The target is a bacterial type II toxin-antitoxin system HicA family toxin.

Target sequence: MRLPRDLRGADLQRALQRPGYRATRQRGSHVRATTMVNGKHHEVIPLHDPIKIGTMSSILKSVASHHEVSVQDLLDLLDL

Starting binder: EEEEEEEERVTARLFRLARRFKRILRRLRGDGAERALRIVERVLLRMEERAKGNPRLQEILRHFMRFFRRLARRALRQ

The two are predicted to dock like this:
């Protein structure tokens, strides 16, 4: 599994709109992205610095688990 | 608001289709992946036609179309 490098949080948040996450709150450099697809779920995404690989991995795993797909499937959908 | 609910329903269906497509791809050999992809493409095109008047949903469907194409390409390389 390959994770994108140098991805900014804003890019991740924008890509997550494809599986149905919408920004519902922004506080400073963080945004809450919420979906109702397959039930309510949210993630908090740091927006301004390149997102750390561990943070990105955690967010992607959570999103993939919520939609019952693999992280690789999610990466293919997000086209990062 | 009604458009948001439709988008949510369709996106959930697309995730279910993705899981089914992956199961089918694991069983296919040779040119079967291309045939299965054409079937999925036909389904998505019908869904996109039903989504006339909802540009956001049409965009979602186009992203999923590219996604399904990638799934098939990856299966062919294995």
């Amino acid at each position: 599994m390959r994770l994108p490098r140098d991805l900014r949080g804003a890019d991740l948040q924008r890509a997550l709109q494809r599986p149905g996450y919408r920004a519902t709150r922004q506080r400073g450099s963080h945004v809450r992205a919420t979906t109702m697809v397959n039930g309510k779920h949210h993630e908090v995404i740091p927006l301004h610095d390149p997102i750390k690989i561990g943070t990105m991995s955690s967010i992607l795993k959570s999103v993939a688990s919520h939609h019952e797909v693999s992280v690789q499937d999610l990466l293919d959908l997000l086209d990062l | 608001e009604e458009e948001e609910e439709e988008e949510e329903r369709v996106t959930a269906r697309l995730f279910r289709l993705a899981r089914r497509f992956k199961r089918i791809l694991r069983r296919l050999r040779g040119d079967g992946a291309e045939r299965a992809l054409r079937i999925v493409e036909r389904v998505l095109l019908r869904m996109e036609e039903r989504a006339k008047g909802n540009p956001r949903l049409q965009e979602i469907l186009r992203h999923f179309m590219r996604f399904f194409r990638r799934l098939a390409r990856r299966a062919l390389r294995q």

All structures and effects on binding described here were computed from a model's view of the interface, and none was measured.

The first round made the change Lys22Val in the binder's first helix, where the lysine had packed against the target's Asp73 and formed a salt bridge with it. The variant was predicted to bind more weakly than the starting design. Valine only grazed Asp73, and although the binder's Phe15 gained a contact with the target's Val37, this apparently did not make up for the lost charge pair.

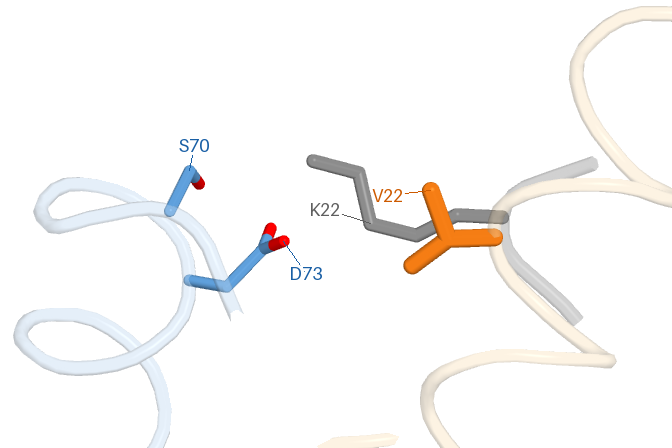
Lys22Val near the target's Ser70 and Asp73, with the old side chain in gray, the new one in orange and target residues in blue. Only one of the repeated predictions is pictured each time, with dashes for its possible hydrogen bonds; some don't hold up in repeat predictions, and the text doesn't count them.

Round two tried Phe67Pro in the third helix, replacing a ring that lay against the target's Asp73, Asp76 and Leu77. Predicted binding was far weaker, and the complex could not be modelled with confidence. Proline removes the ring and also lacks the backbone NH that a helix needs, so both packing and fold may have suffered.

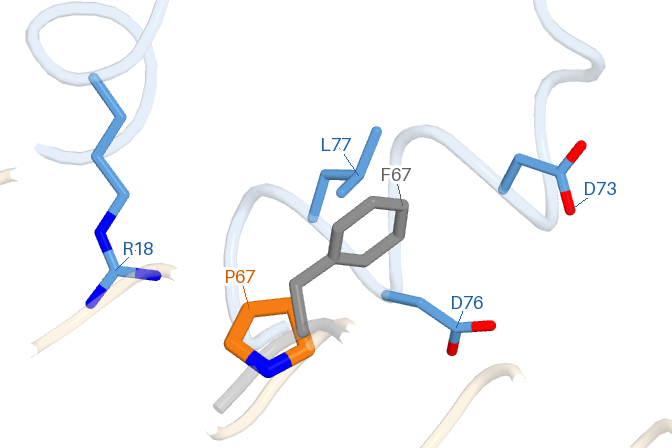
Phe67Pro with the target's Arg18, Asp73, Asp76 and Leu77.

Round three made Leu71Tyr, a turn further along that helix, where leucine only brushed the target's Asp73 and Asp76. The design was predicted to bind about as tightly as before, and the change was not kept. Tyrosine made just a glancing contact with Asp73, suggesting that this position was too peripheral for a larger side chain to matter.

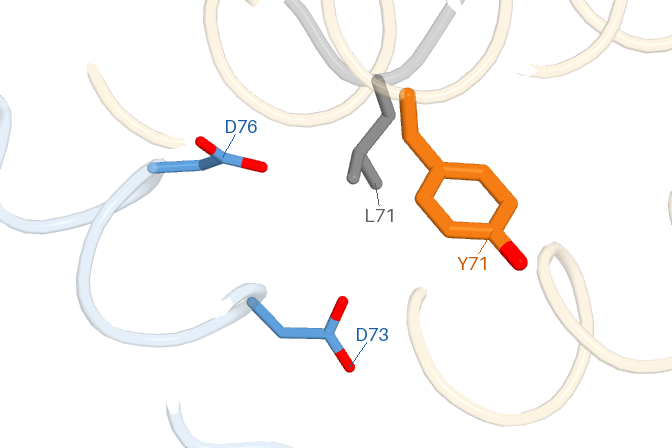
Leu71Tyr beside the target's Asp73 and Asp76.

In round four, Phe64Ile replaced another ring of the third helix, one that rested on the target's Leu77. This binder was predicted to bind far more weakly, with no reliable placement on the target. Isoleucine is hydrophobic too, so the likely problem was shape: a side chain that branches next to the backbone cannot fill the same space as a flat ring.

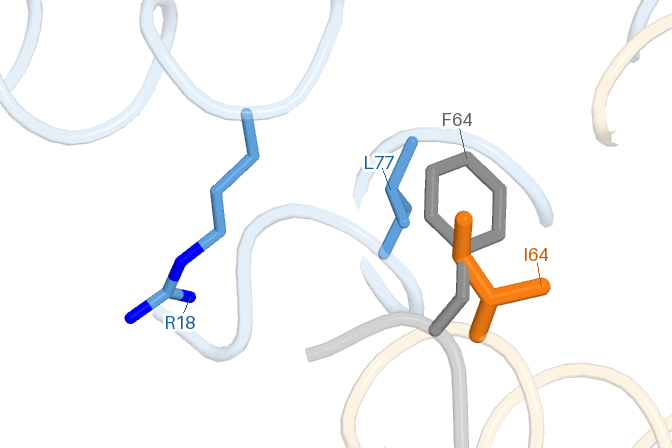
Phe64Ile with the target's Arg18 and Leu77.

Round five combined Phe15Ala/Phe64Pro. Phe15, in the first helix, had nestled among the target's Pro19, His67, Val69 and Leu77, and Phe64 also met Leu77. The pair was predicted to bind much more weakly and gave no trustworthy complex. Emptying the space filled by Phe15 or putting proline into the third helix could each have been enough.

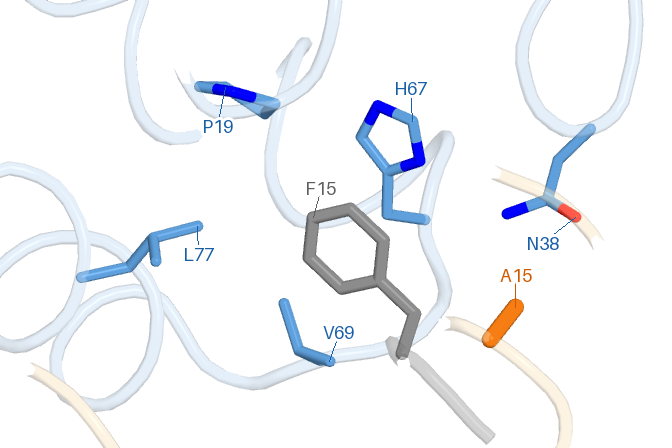
Phe15Ala, with the variant laid onto the earlier pose, among the target's Pro19, Asn38, His67, Val69 and Leu77.

Round six tested Phe67Tyr, adding a hydroxyl to the ring that contacted the target's Asp73, Asp76 and Leu77. The prediction was for weaker binding. Tyrosine touched the same residues, so the contacts did not explain the decline. Its hydroxyl may have been partly shielded from water without finding a hydrogen-bond partner.

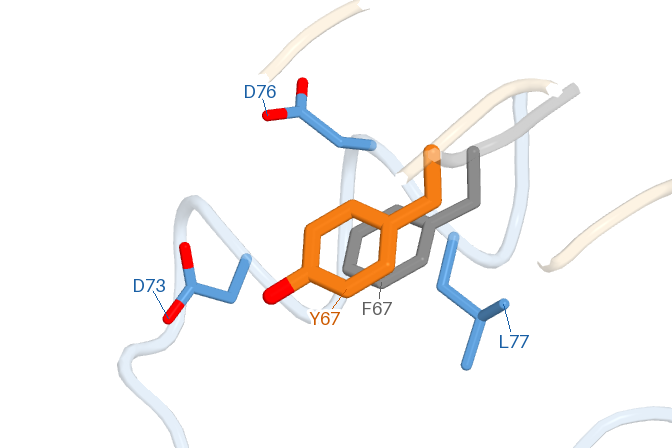
Phe67Tyr against the target's Asp73, Asp76 and Leu77.

Round seven introduced Ala18Ile in the first helix, at a position with no consistent target contact. Predicted to bind more tightly, this design became the current lead. Isoleucine reached the target's Val69, though only lightly, while the binder's His63 traded a hydrogen bond with the target's Arg18 for one with the backbone of Leu77. The larger side chain may have filled space at the edge of the interface and subtly reseated the helices.

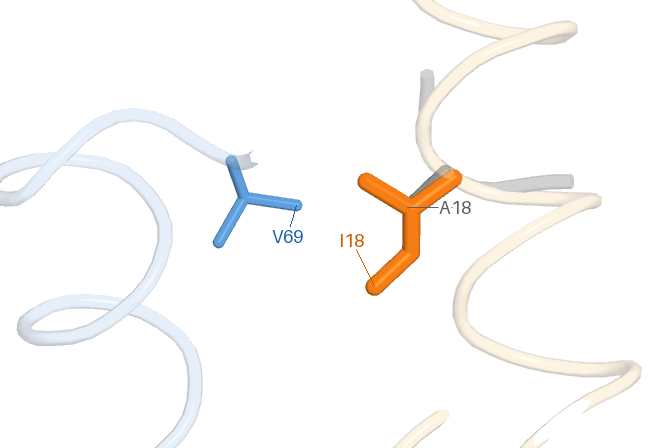
Ala18Ile near the target's Val69.

Round eight added Glu8Val, early in the first helix, where glutamate had lain against the target's loop residues Met36 and Val37. The variant was predicted to bind more tightly and took over as the current lead, carrying Ile18 with it. Valine kept those contacts, and the binder's Phe15 and Arg70 now packed against the target's Val37 and Asp79, respectively. A nonpolar side chain probably suited this greasy patch better than a carboxylate, which is costly to pull out of water.

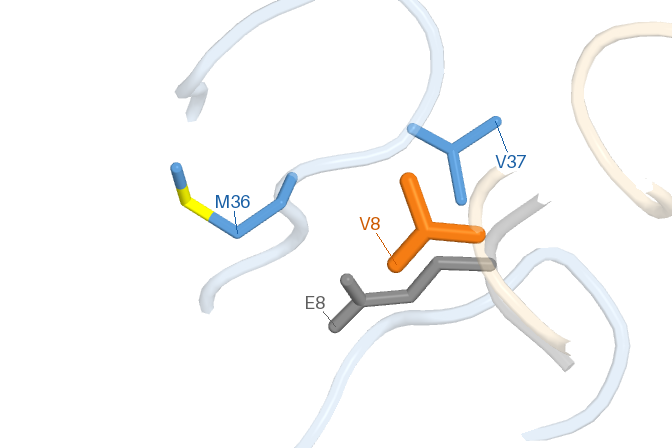
Glu8Val against the target's Met36 and Val37.

Round nine made Val8Ser, exchanging the valine on the target's Met36 and Val37 for a small polar residue. It was predicted to bind far more weakly than the current lead. Serine left Met36 and scarcely reached Val37, and the packing just gained by Phe15 and Arg70 disappeared. Removing the charge was evidently not sufficient here, and the patch seemed to need nonpolar bulk as well.

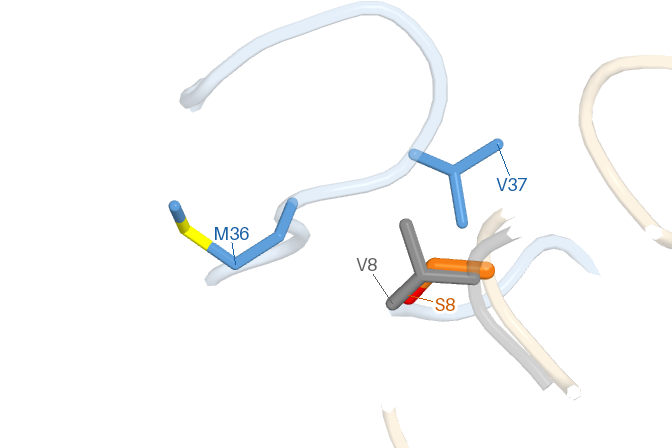
Val8Ser with the target's Met36 and Val37.

In round ten, Phe15Gln replaced the ring now surrounded by the target's Pro19, Val37, His67, Val69 and Leu77. Much weaker binding was predicted, and the model found no convincing arrangement of the two proteins. A flexible polar amide is a poor substitute for a ring in such a largely hydrophobic site. With no second change involved, this pointed to Phe15 as an anchor.

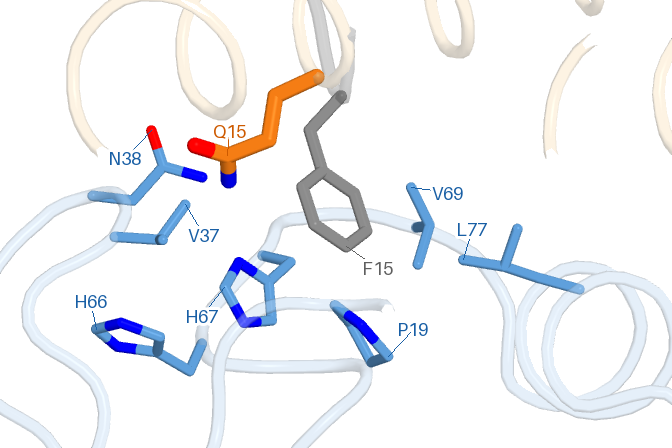
Phe15Gln, with the variant laid onto the earlier pose, near the target's Pro19, Val37, His67, Val69 and Leu77.

Round eleven paired Ala12Ile/Arg56Ala. Ala12, in the first helix, had skimmed the target's Val37 and Asn38, while Arg56, in the third, lay against the target's Arg22 despite their shared positive charge. Together they were predicted to bind far more weakly. Ile12 packed on Val37, but Ala56 had no lasting target contact, and the binder's Arg70 stopped packing on Asp79. Either crowding at position 12 or the loss of the long arginine could have been responsible.

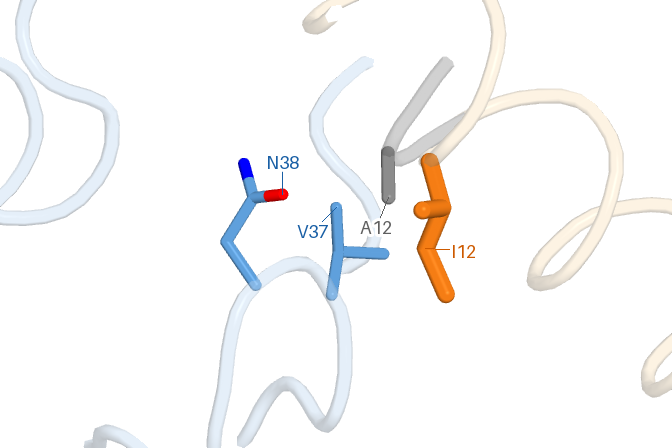
Ala12Ile beside the target's Val37 and Asn38.

Round twelve brought Arg56Glu/Phe64Ile, altering the binder residues that met the target's Arg22 and Leu77, respectively. This design was predicted to bind much more weakly, and its position on the target was uncertain. Glutamate might in principle pair with Arg22, but Phe64Ile alone had already been highly disruptive, so the round said little about the charge reversal.

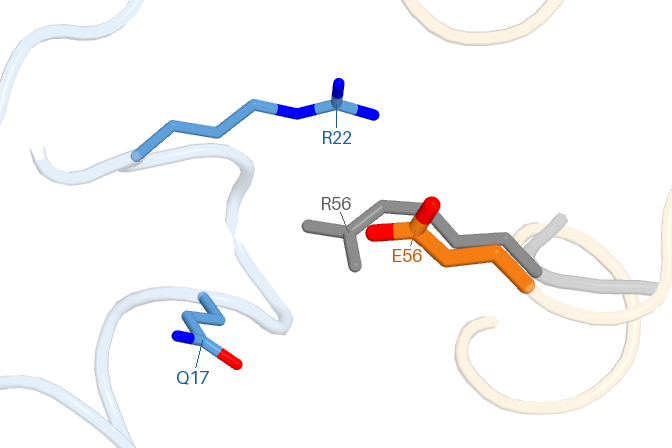
Arg56Glu, with the variant laid onto the earlier pose, near the target's Gln17 and Arg22.

Round thirteen tried Phe67Asp on a ring that, in the current lead, covered the target's Asp76 and Leu77. Predicted binding fell sharply, and no dependable complex emerged. Aspartate likely gave up the packing on Leu77 while bringing negative charge toward a surface already lined by Asp73, Asp76 and Asp79.

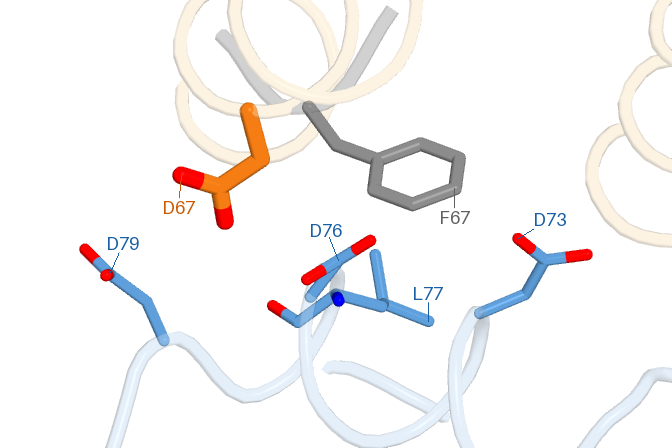
Phe67Asp, with the variant laid onto the earlier pose, near the target's Asp73, Asp76, Leu77 and Asp79.

Round fourteen combined Val8Phe/Arg70Gln. Val8 had sat on the target's Met36 and Val37, and Arg70, in the third helix, had formed a salt bridge with Asp79 and a hydrogen bond to the backbone of Asp76. The result was predicted to bind far more weakly. Phe8 still touched Val37 but left Met36 for Gly20 and Arg22, and the binder's Phe15 lost its contact with Val37. Gln70 retained only a faint touch on Asp76. An oversized ring and a missing salt bridge were both plausible causes.

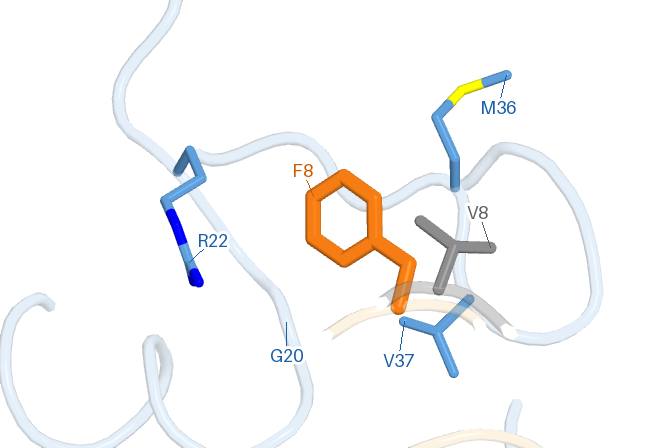
Val8Phe among the target's Gly20, Arg22, Met36 and Val37.

Round fifteen made Thr11Val/Phe64His. Thr11, in the first helix, had packed against the target's Pro19 and Val37, and Phe64 against Leu77. The new design was predicted to bind more tightly, and both changes passed into the current lead. Each new side chain kept its predecessor's partners, while the binder's Arg56 gained hydrogen bonds to the target's Gln17 and the backbone of Tyr21. Valine swaps threonine's hydroxyl for a methyl, which probably suited its nonpolar neighbors, and histidine preserves the flat ring that isoleucine lacked. Neither change was tried alone, so the gain could not be assigned to one of them.

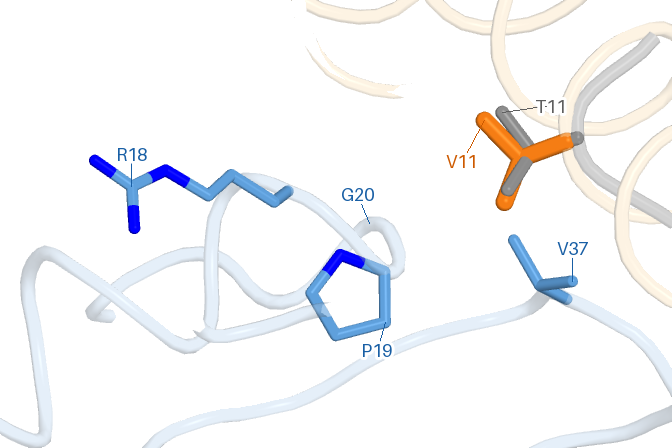
Thr11Val with the target's Arg18, Pro19, Gly20 and Val37.

Round sixteen tested Leu25Arg, at a position in the first helix that made no regular contact with the target. It was predicted to bind much more weakly than the current lead. Arginine did not engage the target either, yet the binder's Arg56 lost its new hydrogen bonds and its Glu4 no longer packed on the target's Arg22. The effect appeared indirect, perhaps because leucine had helped hold the binder's helices together.

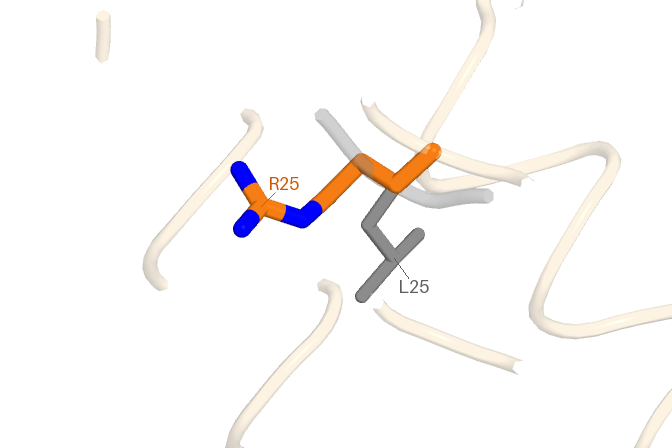
Leu25Arg, with no target residue close enough to be drawn.

In round seventeen, Arg56Tyr replaced the arginine that packed on the target's Gln17 and Arg22 and hydrogen bonded to Gln17 and the Tyr21 backbone. Far weaker binding was predicted. Tyrosine stayed against Arg22 and bonded to the backbone of Gln17, but the link to Tyr21 vanished, as did the packing of the binder's Glu4 on Arg22. Arginine's reach and multiple hydrogen-bond donors seemed to outweigh any repulsion from the neighboring positive charge.

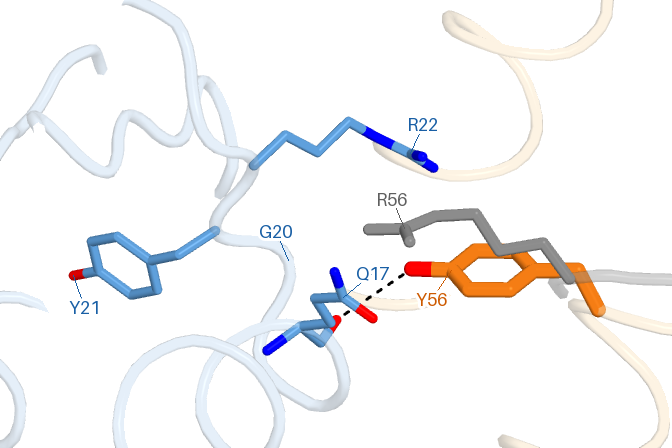
Arg56Tyr near the target's Gln17, Gly20, Tyr21 and Arg22.

Round eighteen made Phe67Lys, putting a positive charge in place of the ring on the target's Asp76 and Leu77. The variant was predicted to bind far more weakly. Lysine did form salt bridges with Asp73 and Asp76, but it lost Leu77 and the binder shifted on the target. The binder's Glu7 switched from the target's Arg22 to Arg18, its Val8 left Met36 and Val37 for Gly20, and its Val11 met Arg18. Matching the local charge apparently could not replace the ring's role in seating the binder.

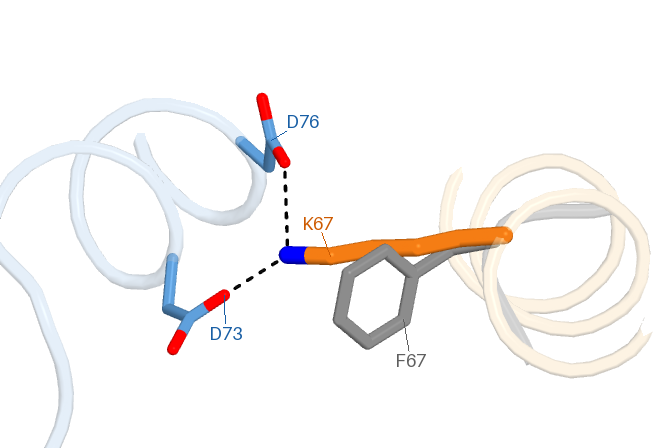
Phe67Lys, with the old binder laid onto the new pose, beside the target's Asp73 and Asp76.

The best design overall was the one from round fifteen, carrying Glu8Val/Thr11Val/Ala18Ile/Phe64His. It had a confidently modelled interface and was predicted to bind far more tightly than the starting design.

Final binder: EEEEEEEVRVVARLFRLIRRFKRILRRLRGDGAERALRIVERVLLRMEERAKGNPRLQEILRHHMRFFRRLARRALRQ

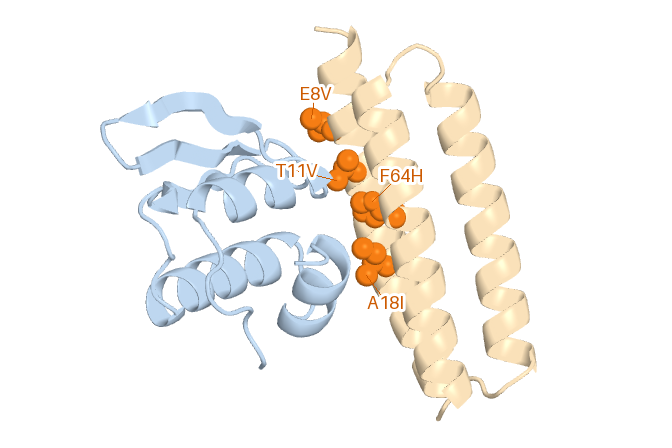
The whole final complex, with the target in pale blue, the binder in pale orange and the side chains that differ from the start as orange spheres.

For this target, the predictions favored a largely nonpolar center held by the binder's first and third helices. That meant phenylalanine at position 15 among the target's Pro19, Val37, His67, Val69 and Leu77, phenylalanine at 67 over Asp76 and Leu77, and a flat ring at 64, also on Leu77. They favored compact hydrophobic residues nearby: valine at 8 on Met36 and Val37, isoleucine at 18 near Val69, and possibly valine at 11 on Pro19 and Val37.

Around that center, they favored the binder's Lys22 opposite the target's Asp73, and Arg56 reaching Gln17 and the Tyr21 backbone. The best design also paired its Arg70 and Arg74 with the target's Asp79 and Asp76, and its Glu4 and Glu7 with Arg22, though none of these was tested alone. The predictions argued against proline at the third helix's contact positions, a small or polar residue at 8 or 15, isoleucine at 64, and arginine in place of Leu25. They also disfavored a hydroxyl or a charge of either sign at 67, even where that charge could form salt bridges.